A methionine sits midway along a helical stretch of this target, between an isoleucine and a tryptophan, with charged residues on either side and loops nearby. The protein is a DUF4160 domain-containing protein from Bacillales, possibly just one domain of it, and the binder is a nanobody.

Target sequence: MPKISEFGGISIYLYYNDHDPPHFHVIYSELRTRIEIMTGEYLREDKPLPRTKEKDVIMWLDIHKGDMIKAWYECRCKEAPRKIPPLY

Starting nanobody: QVQLVESGGGLVQAGGSLRLSCAASGYTSNTLYNGWFRQAPGKEREGVAAMRPDGRTPLYADSVKGRFTISRDKGKNTVYLQMDSLKPEDTATYYCAARLRISRYGYYRQWGQGTQVTVSS

Computed backbone of the complex, before any changes:
Amino acid sequence: MPKISEFGGISIYLYYNDHDPPHFHVIYSELRTRIEIMTGEYLREDKPLPRTKEKDVIMWLDIHKGDMIKAWYECRCKEAPRKIPPLY
Amino acid sequence: QVQLVESGGGLVQAGGSLRLSCAASGYTSNTLYNGWFRQAPGKEREGVAAMRPDGRTPLYADSVKGRFTISRDKGKNTVYLQMDSLKPEDTATYYCAARLRISRYGYYRQWGQGTQVTVSS
Repeated sequence: MPKISEFGGISIYLYYNDHDPPHFHVIYSELRTRIEIMTGEYLREDKPLPRTKEKDVIMWLDIHKGDMIKAWYECRCKEAPRKIPPLY
Repeated sequence: QVQLVESGGGLVQAGGSLRLSCAASGYTSNTLYNGWFRQAPGKEREGVAAMRPDGRTPLYADSVKGRFTISRDKGKNTVYLQMDSLKPEDTATYYCAARLRISRYGYYRQWGQGTQVTVSS
């Protein structure tokens, strides 16, 4: 499971053979959750991040969405996905 | 409800500068970020720049880093995009955006009407 980025105690991961729709995994402390790339919405019934961390992830995602989608498809093709610059 | 009104678009020669303004009005307590997006004909709308509501942590698309600067007016709900060293590929309709959390219904992105920026070669 490649790490795509990290910032503020947040780790962003993709899986090599994950299911649609395109989504990514967020680890913050013991919290593990999933966010759909195109919408920024949590996958059904996943727990939300703390509000301040959620704001950071969604802002980061909306600016880097194109690269996130490309990284997701790279994982689907079993290629090493690109890394994405951290928010800070 | 947030209402967003862009201004400052226009025609400029390559290498020139423009400053876009976005006046925001209404309830903003649930705002995740303020930002700018753009859409060229035949392309999908793409993120250009964003910042936290307090004006900290500006973030830029790679294609505009070093040329564009996002900022806000302290105490006025106005967000700016300073665009320098403009290129013809920057030609697009520019949209001010605010993204808001609506706890029951997820996220909501409010758009302005857009302002046209045209960069001639």

Every structure and outcome here comes from computer prediction, not measurement. Numbering runs sequentially along each chain, without an antibody scheme. Each candidate carries substitutions in the nanobody and is compared with the incumbent, the best design so far.

## Methionine at 59

Suppose L59→M is introduced into the binder. What happens to binding? It is predicted to weaken. In CDR2, L59 rests against target W60, I63 and L87, while the variant cannot be placed reliably. Branched leucine may fit this hydrophobic patch better than flexible methionine.

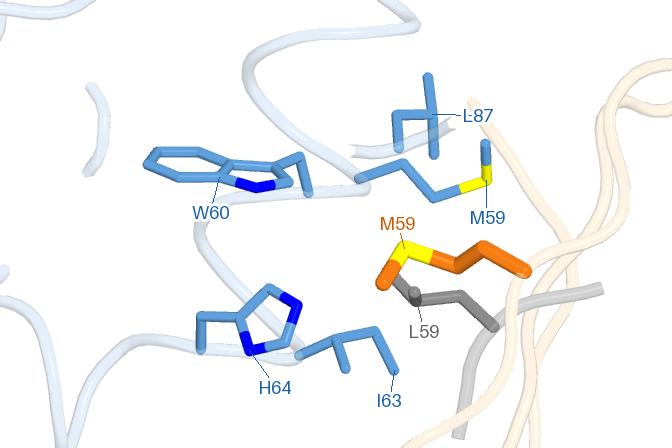
L59→M beside target W60, I63 and L87, with the old side chain gray, the new one orange and target residues blue. Here and below, any dashes link polar atoms that lie close in one sampled model; the text counts only contacts that most of the models share.

## Neighbors in CDR2

Does R52→H + P58→T improve binding, or is it a liability? It improves predicted binding, and becomes the incumbent. R52 forms a salt bridge with target D56; histidine hydrogen-bonds to that residue and packs against it and target K55 and M59. Binder L59 also reaches target M59. Position 58 makes no lasting contact either way, so histidine is the likelier contributor, though the pair is not separated.

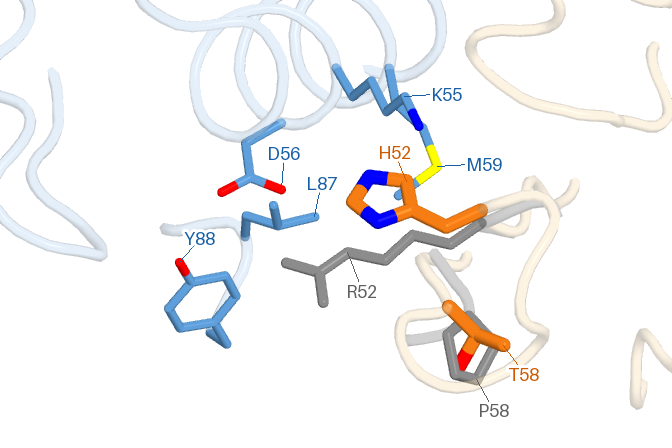
R52→H + P58→T near target K55, D56 and M59.

## Asparagine and glycine

After Y33→N + R109→G, does binding go down? Yes, the model says it does. Y33, in CDR1, lies across target I58 and M59 and hydrogen-bonds to target D62. Asparagine keeps only M59 of these, adding a bond to the target's K55 backbone. Glycine removes a CDR3 salt bridge to target D62, and binder L32 and R99 also lose contacts. Either substitution could be responsible.

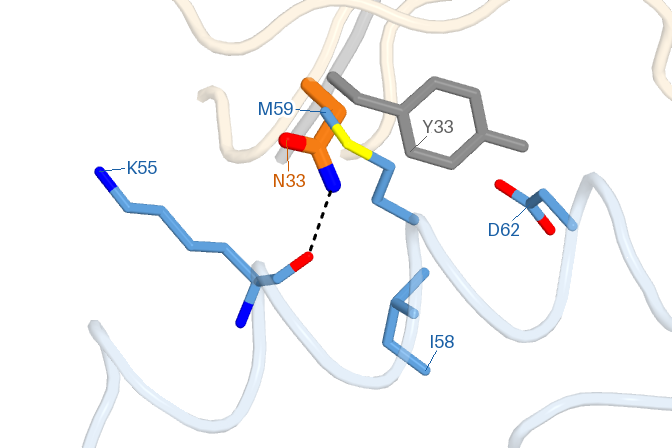
Y33→N near target K55, I58, M59 and D62.

## Larger rings

In what direction, if any, does T57→F + Y107→W move binding? Sharply downward, by prediction. In CDR2, phenylalanine extends threonine's contact with target L87 to M59 and Y88. In CDR3, tryptophan loses tyrosine's contact with target G40 and its hydrogen bond to target E54. Binder H52 also stops packing against target K55 and D56, suggesting that the added bulk displaces neighbors.

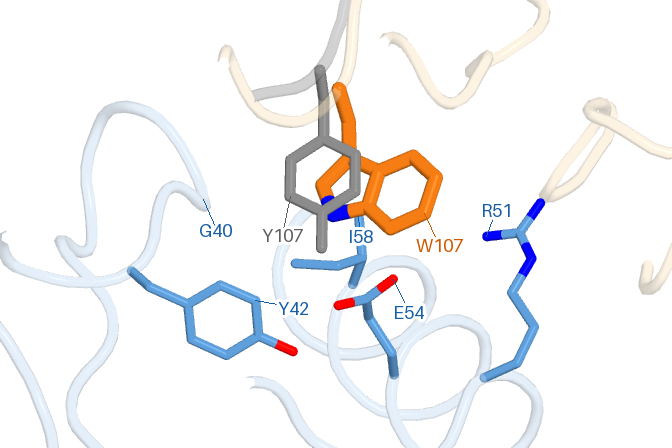
Y107→W near target G40, E54 and I58.

## Positions 33, 104 and 105

What if the binder takes Y33→H + R104→K + Y105→P? Binding is expected to weaken greatly, and no dependable bound arrangement emerges. In CDR3, R104 only grazes target Y42 and P48, but Y105 packs against target Y42 and E45. Replacing two contacting tyrosines together plausibly removes too much support.

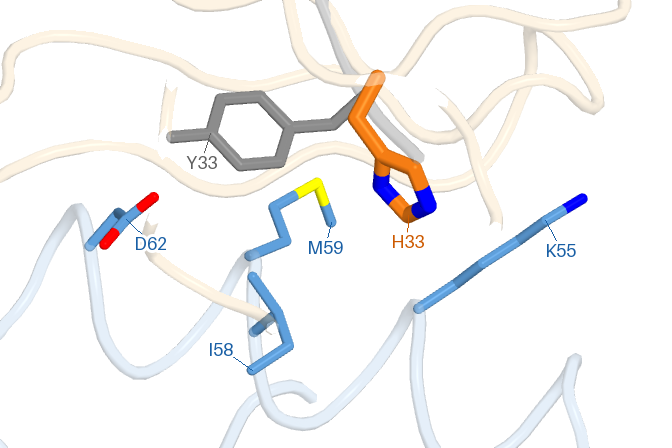
Y33→H, overlaid on the earlier design's pose, near target I58, M59 and D62.

## One in each CDR

Is Y33→K + T57→L + R99→L a help or a liability? It is a severe predicted liability, leaving the binder's placement uncertain. R99, in CDR3, normally bonds to the target's T39 backbone, packs on target I58 and forms a salt bridge with target D62. Leucine can make neither polar link. Y33's ring and T57's contact with target L87 are altered too, so the blame cannot be divided.

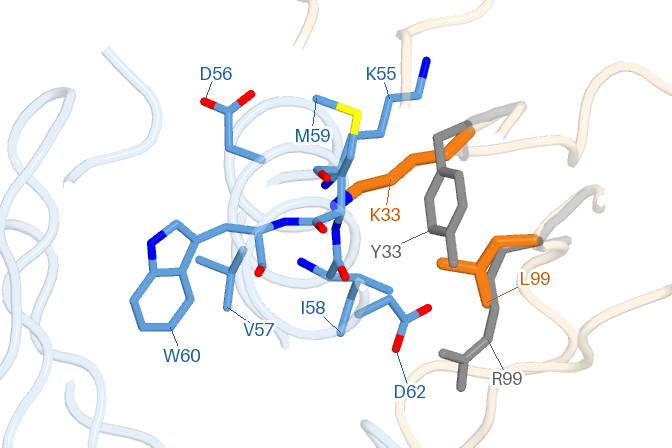
Y33→K + R99→L, overlaid on the earlier design's pose, near target I58, M59 and D62.

## Positions 32 and 50

Does binding fall with L32→K + A50→I? Yes, steeply in the prediction, which finds no convincing complex. L32, in CDR1, lies against target K55 and I58, so lysine might bring like charges together. A50, in CDR2, touches target M59 and I63, where isoleucine may lack room.

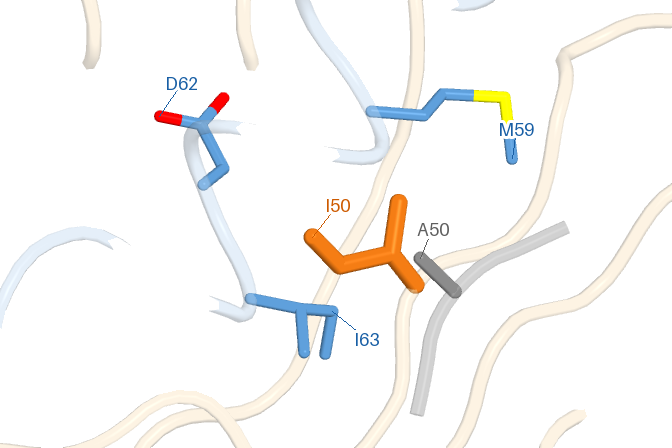
A50→I near target M59, D62 and I63.

## Proline and glutamate

Which way does Y33→P + T58→E move binding? Far downward, as modelled, again without a trustworthy placement. Binder T58 has no persistent contact to lose. Proline, however, removes the ring and hydroxyl that meet target I58, M59 and D62, and may distort CDR1, making it the stronger suspect.

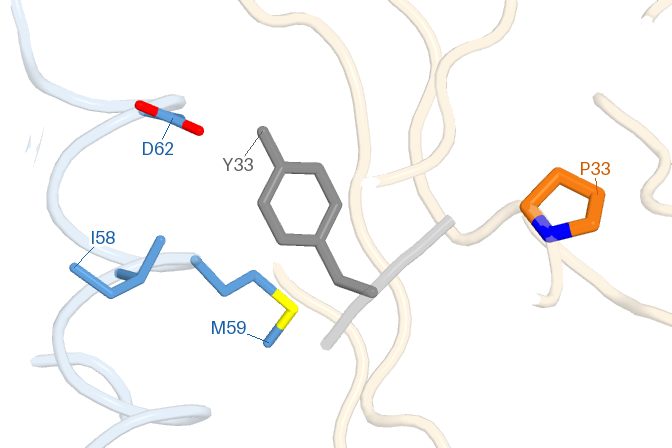
Y33→P, overlaid on the earlier design's pose, near target I58, M59 and D62.

## Positions 52, 53 and 109

Suppose H52→S + P53→L + R109→M is introduced. What follows? Little predicted change, so the incumbent stays. Serine gives up histidine's contacts with target K55 and D56 and only brushes target M59, while position 53 remains out of contact. Methionine loses the salt bridge to target D62 but removes a positive charge near target K65. Gains and losses may cancel.

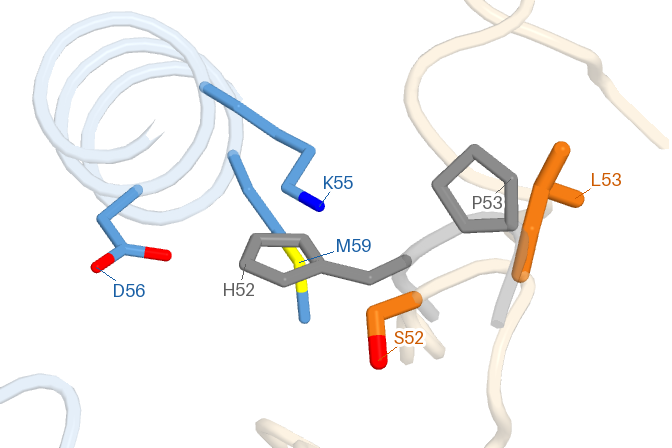
H52→S + P53→L near target K55, D56 and M59.

## Two tyrosines

Does Y33→F + Y105→G help or hurt? It hurts predicted binding badly. Phenylalanine lacks the hydroxyl that bonds to target D62, and its ring no longer holds against target I58 and M59. Glycine loses target E45 and scarcely reaches target Y42. Binder H52 and L59 also shed contacts, suggesting a wider loosening that neither substitution alone can be charged with.

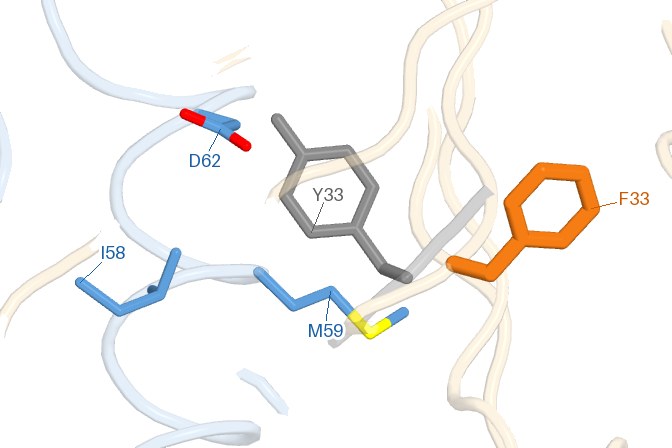
Y33→F near target I58, M59 and D62.

## Aspartate at 29

After S29→D, is binding lower? No, it is computed to stay level, and the substitution is not kept. This CDR1 serine only skims target R51, and aspartate finds no steady partner despite the opposite charge.

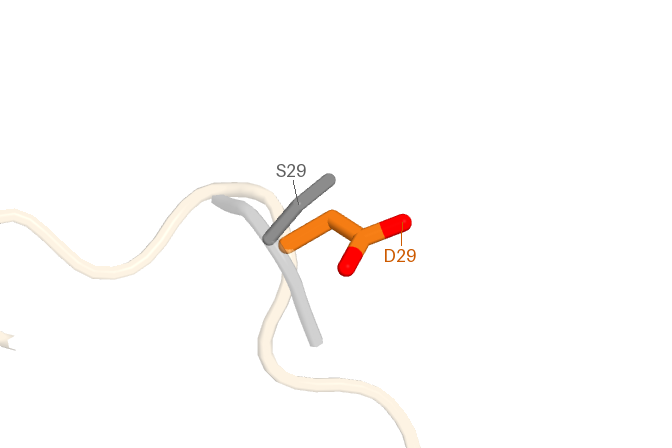
S29→D, with no target residue close enough to draw.

## A hydroxyl at 107

In what direction does Y107→F move binding? Upward, by prediction, giving a new incumbent. The hydrogen bond to target E54 disappears, but the ring keeps its contacts with target G40, E54 and I58 and adds Y42. Packing seems to matter more here than that bond.

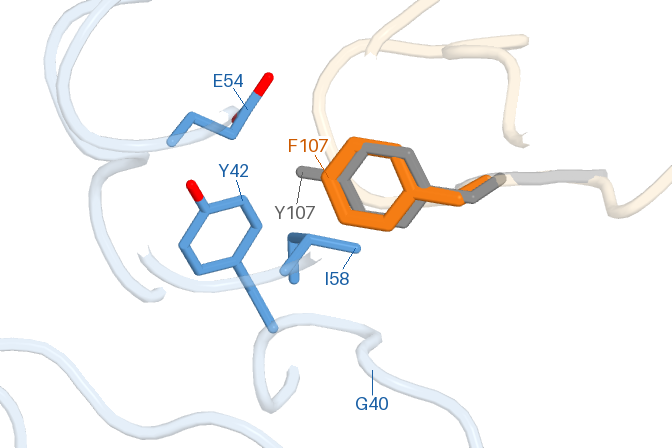
Y107→F among target G40, Y42, E54 and I58.

## Positions 29, 107 and 108

What happens with S29→D + F107→M + Y108→S? Binding is expected to improve, and all three carry forward. Methionine keeps target G40 and I58, trades Y42 and E54 for E41, and bonds to target E41 through the backbone. Binder R101 gains a salt bridge to that same glutamate. Positions 29 and 108 make no sustained contact, so methionine is the apparent, though unproven, cause.

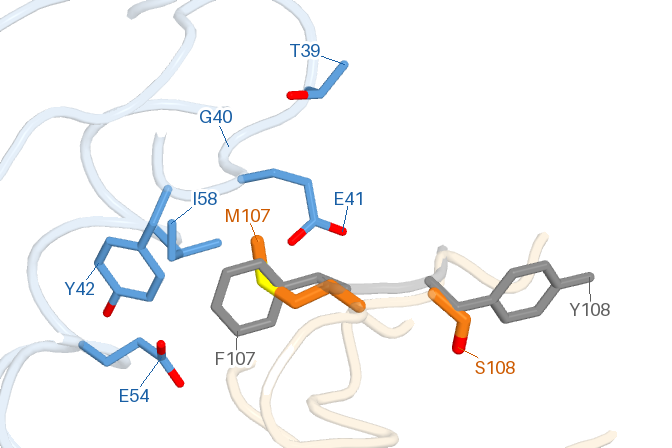
F107→M + Y108→S near target G40, E41 and I58.

## Position 59 on a new background

Is L59→M an asset or a liability in this incumbent? A liability, the model says. Methionine keeps target W60, I63 and L87 but exchanges target M59 for H64. With both backgrounds agreeing, leucine's shape seems the better fit.

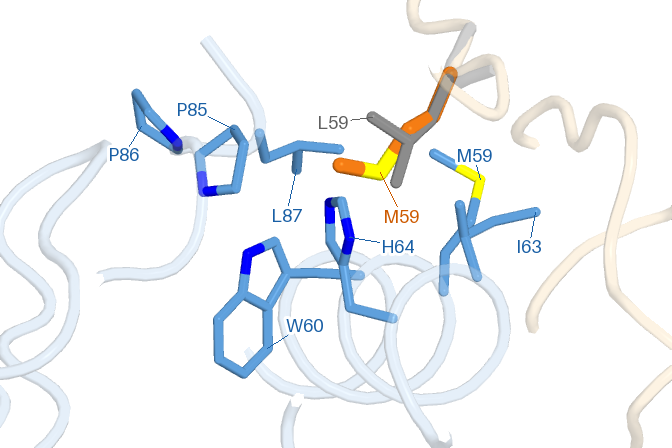
L59→M near target M59, W60, I63, H64 and L87.

## Arginine and methionine

Does binding drop after H52→R + L59→M? Yes, and the predicted drop is large. Methionine makes the same exchange as before, so the extra loss points to arginine. It restores the salt bridge to target D56 but places positive charge beside target K55, a repulsion that a mostly neutral histidine would avoid.

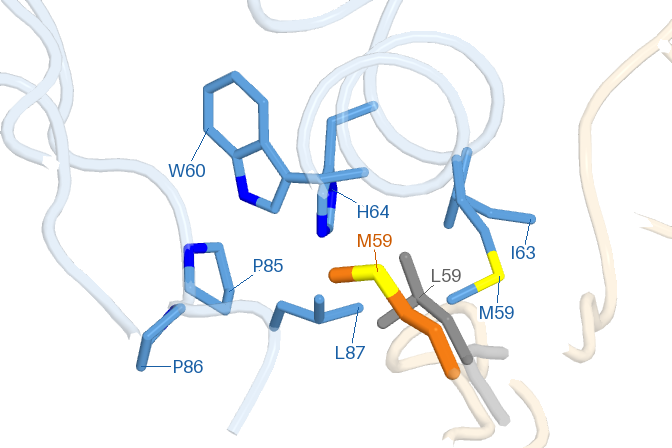
L59→M near target W60, I63, H64 and L87.

## Positions 34, 53 and 109

Where does N34→D + P53→L + R109→M take binding? Upward in the prediction, and this candidate becomes the incumbent. Positions 34 and 53 make no regular contact before or after. Methionine again drops the salt bridge to target D62, along with the charge near target K65. Elsewhere, binder D29 and N30 gain hydrogen bonds to target R51, while binder R101 leaves target E41 and nears R51. The benefit may be indirect, and no single substitution can claim it.

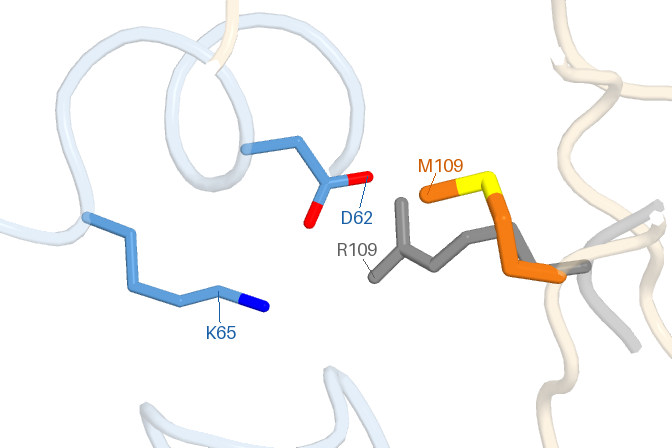
R109→M near target D62 and K65.

## Positions 32, 33 and 52

Suppose L32→V + Y33→W + H52→R is introduced. How does binding respond? It is predicted to weaken greatly. Valine keeps target K55 and I58, while tryptophan keeps target M59 and the bond to D62 but loses I58. Arginine swaps histidine's bond to the target's K55 backbone for a salt bridge to D56, and binder L59 loses target W60. The intact salt bridge evidently cannot rescue this combination.

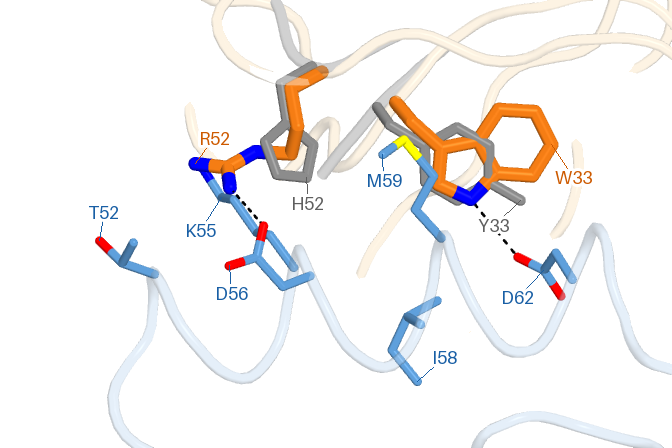
Y33→W + H52→R near target K55, D56, I58, M59 and D62.

## Glutamate at 107

Does M107→E strengthen binding or undermine it? It undermines predicted binding. Methionine lies against target G40, E41, E54 and I58; glutamate holds none of them, and binder R104 loses target P48. The two target glutamates probably repel the added negative charge.

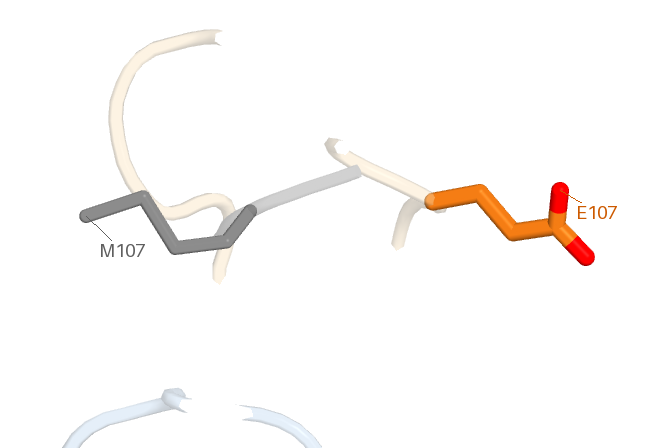
M107→E, with the old binder overlaid on the new pose and no target residue close enough to draw.

## Tryptophan at 101

After R101→W, does binding decline? Yes, as computed. This CDR3 arginine packs against target R51 and forms a salt bridge with target E54, which tryptophan merely grazes. Binder N30 also loses target R51, and binder Y105 loses target Y42. The salt bridge appears worth the nearby like charge.

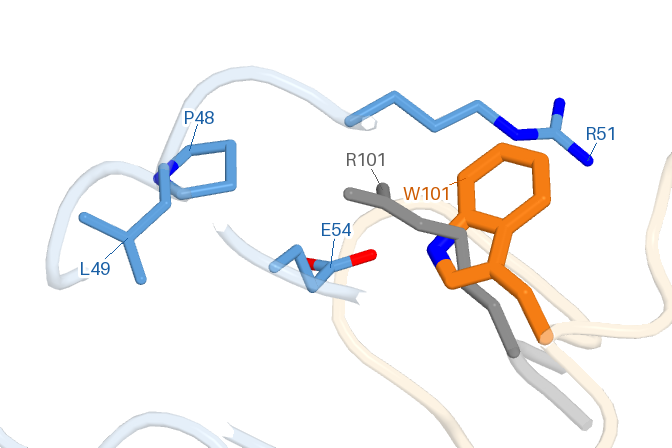
R101→W near target P48, R51 and E54.

## What this target wants

The best design overall is the incumbent carrying S29→D + N34→D + R52→H + P53→L + P58→T + Y107→M + Y108→S + R109→M. Its predicted binding is far better than the start's, with a confidently modelled interface.

Final nanobody: QVQLVESGGGLVQAGGSLRLSCAASGYTDNTLYDGWFRQAPGKEREGVAAMHLDGRTTLYADSVKGRFTISRDKGKNTVYLQMDSLKPEDTATYYCAARLRISRYGMSMQWGQGTQVTVSS

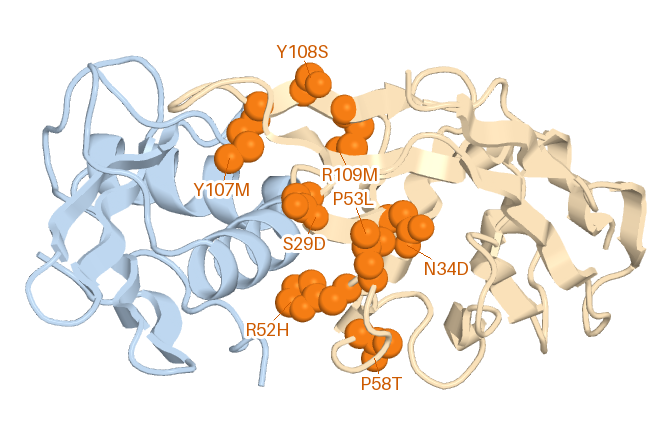
The final complex, with the target pale blue, the binder pale orange and side chains that differ from the start as orange spheres.

The predictions favor covering the target's I58, M59, W60, I63 and L87 with binder L32, Y33, a small A50 and a branched L59. Every candidate replacing Y33 fares worse, though each carries other substitutions too. Beside target K55 and D56, histidine is preferred to arginine at binder 52.

In CDR3, the models favor keeping R99 for target D62, R101 for target E54, and Y105 against the target loop around Y42. Binder 107 suits a moderately sized hydrophobic side chain, methionine or phenylalanine, while arginine at 109 appears dispensable.

They disfavor methionine at binder 59 and negative charge at 107 and, less certainly, added bulk at 50, 57 or 107 and positive charge facing target K55.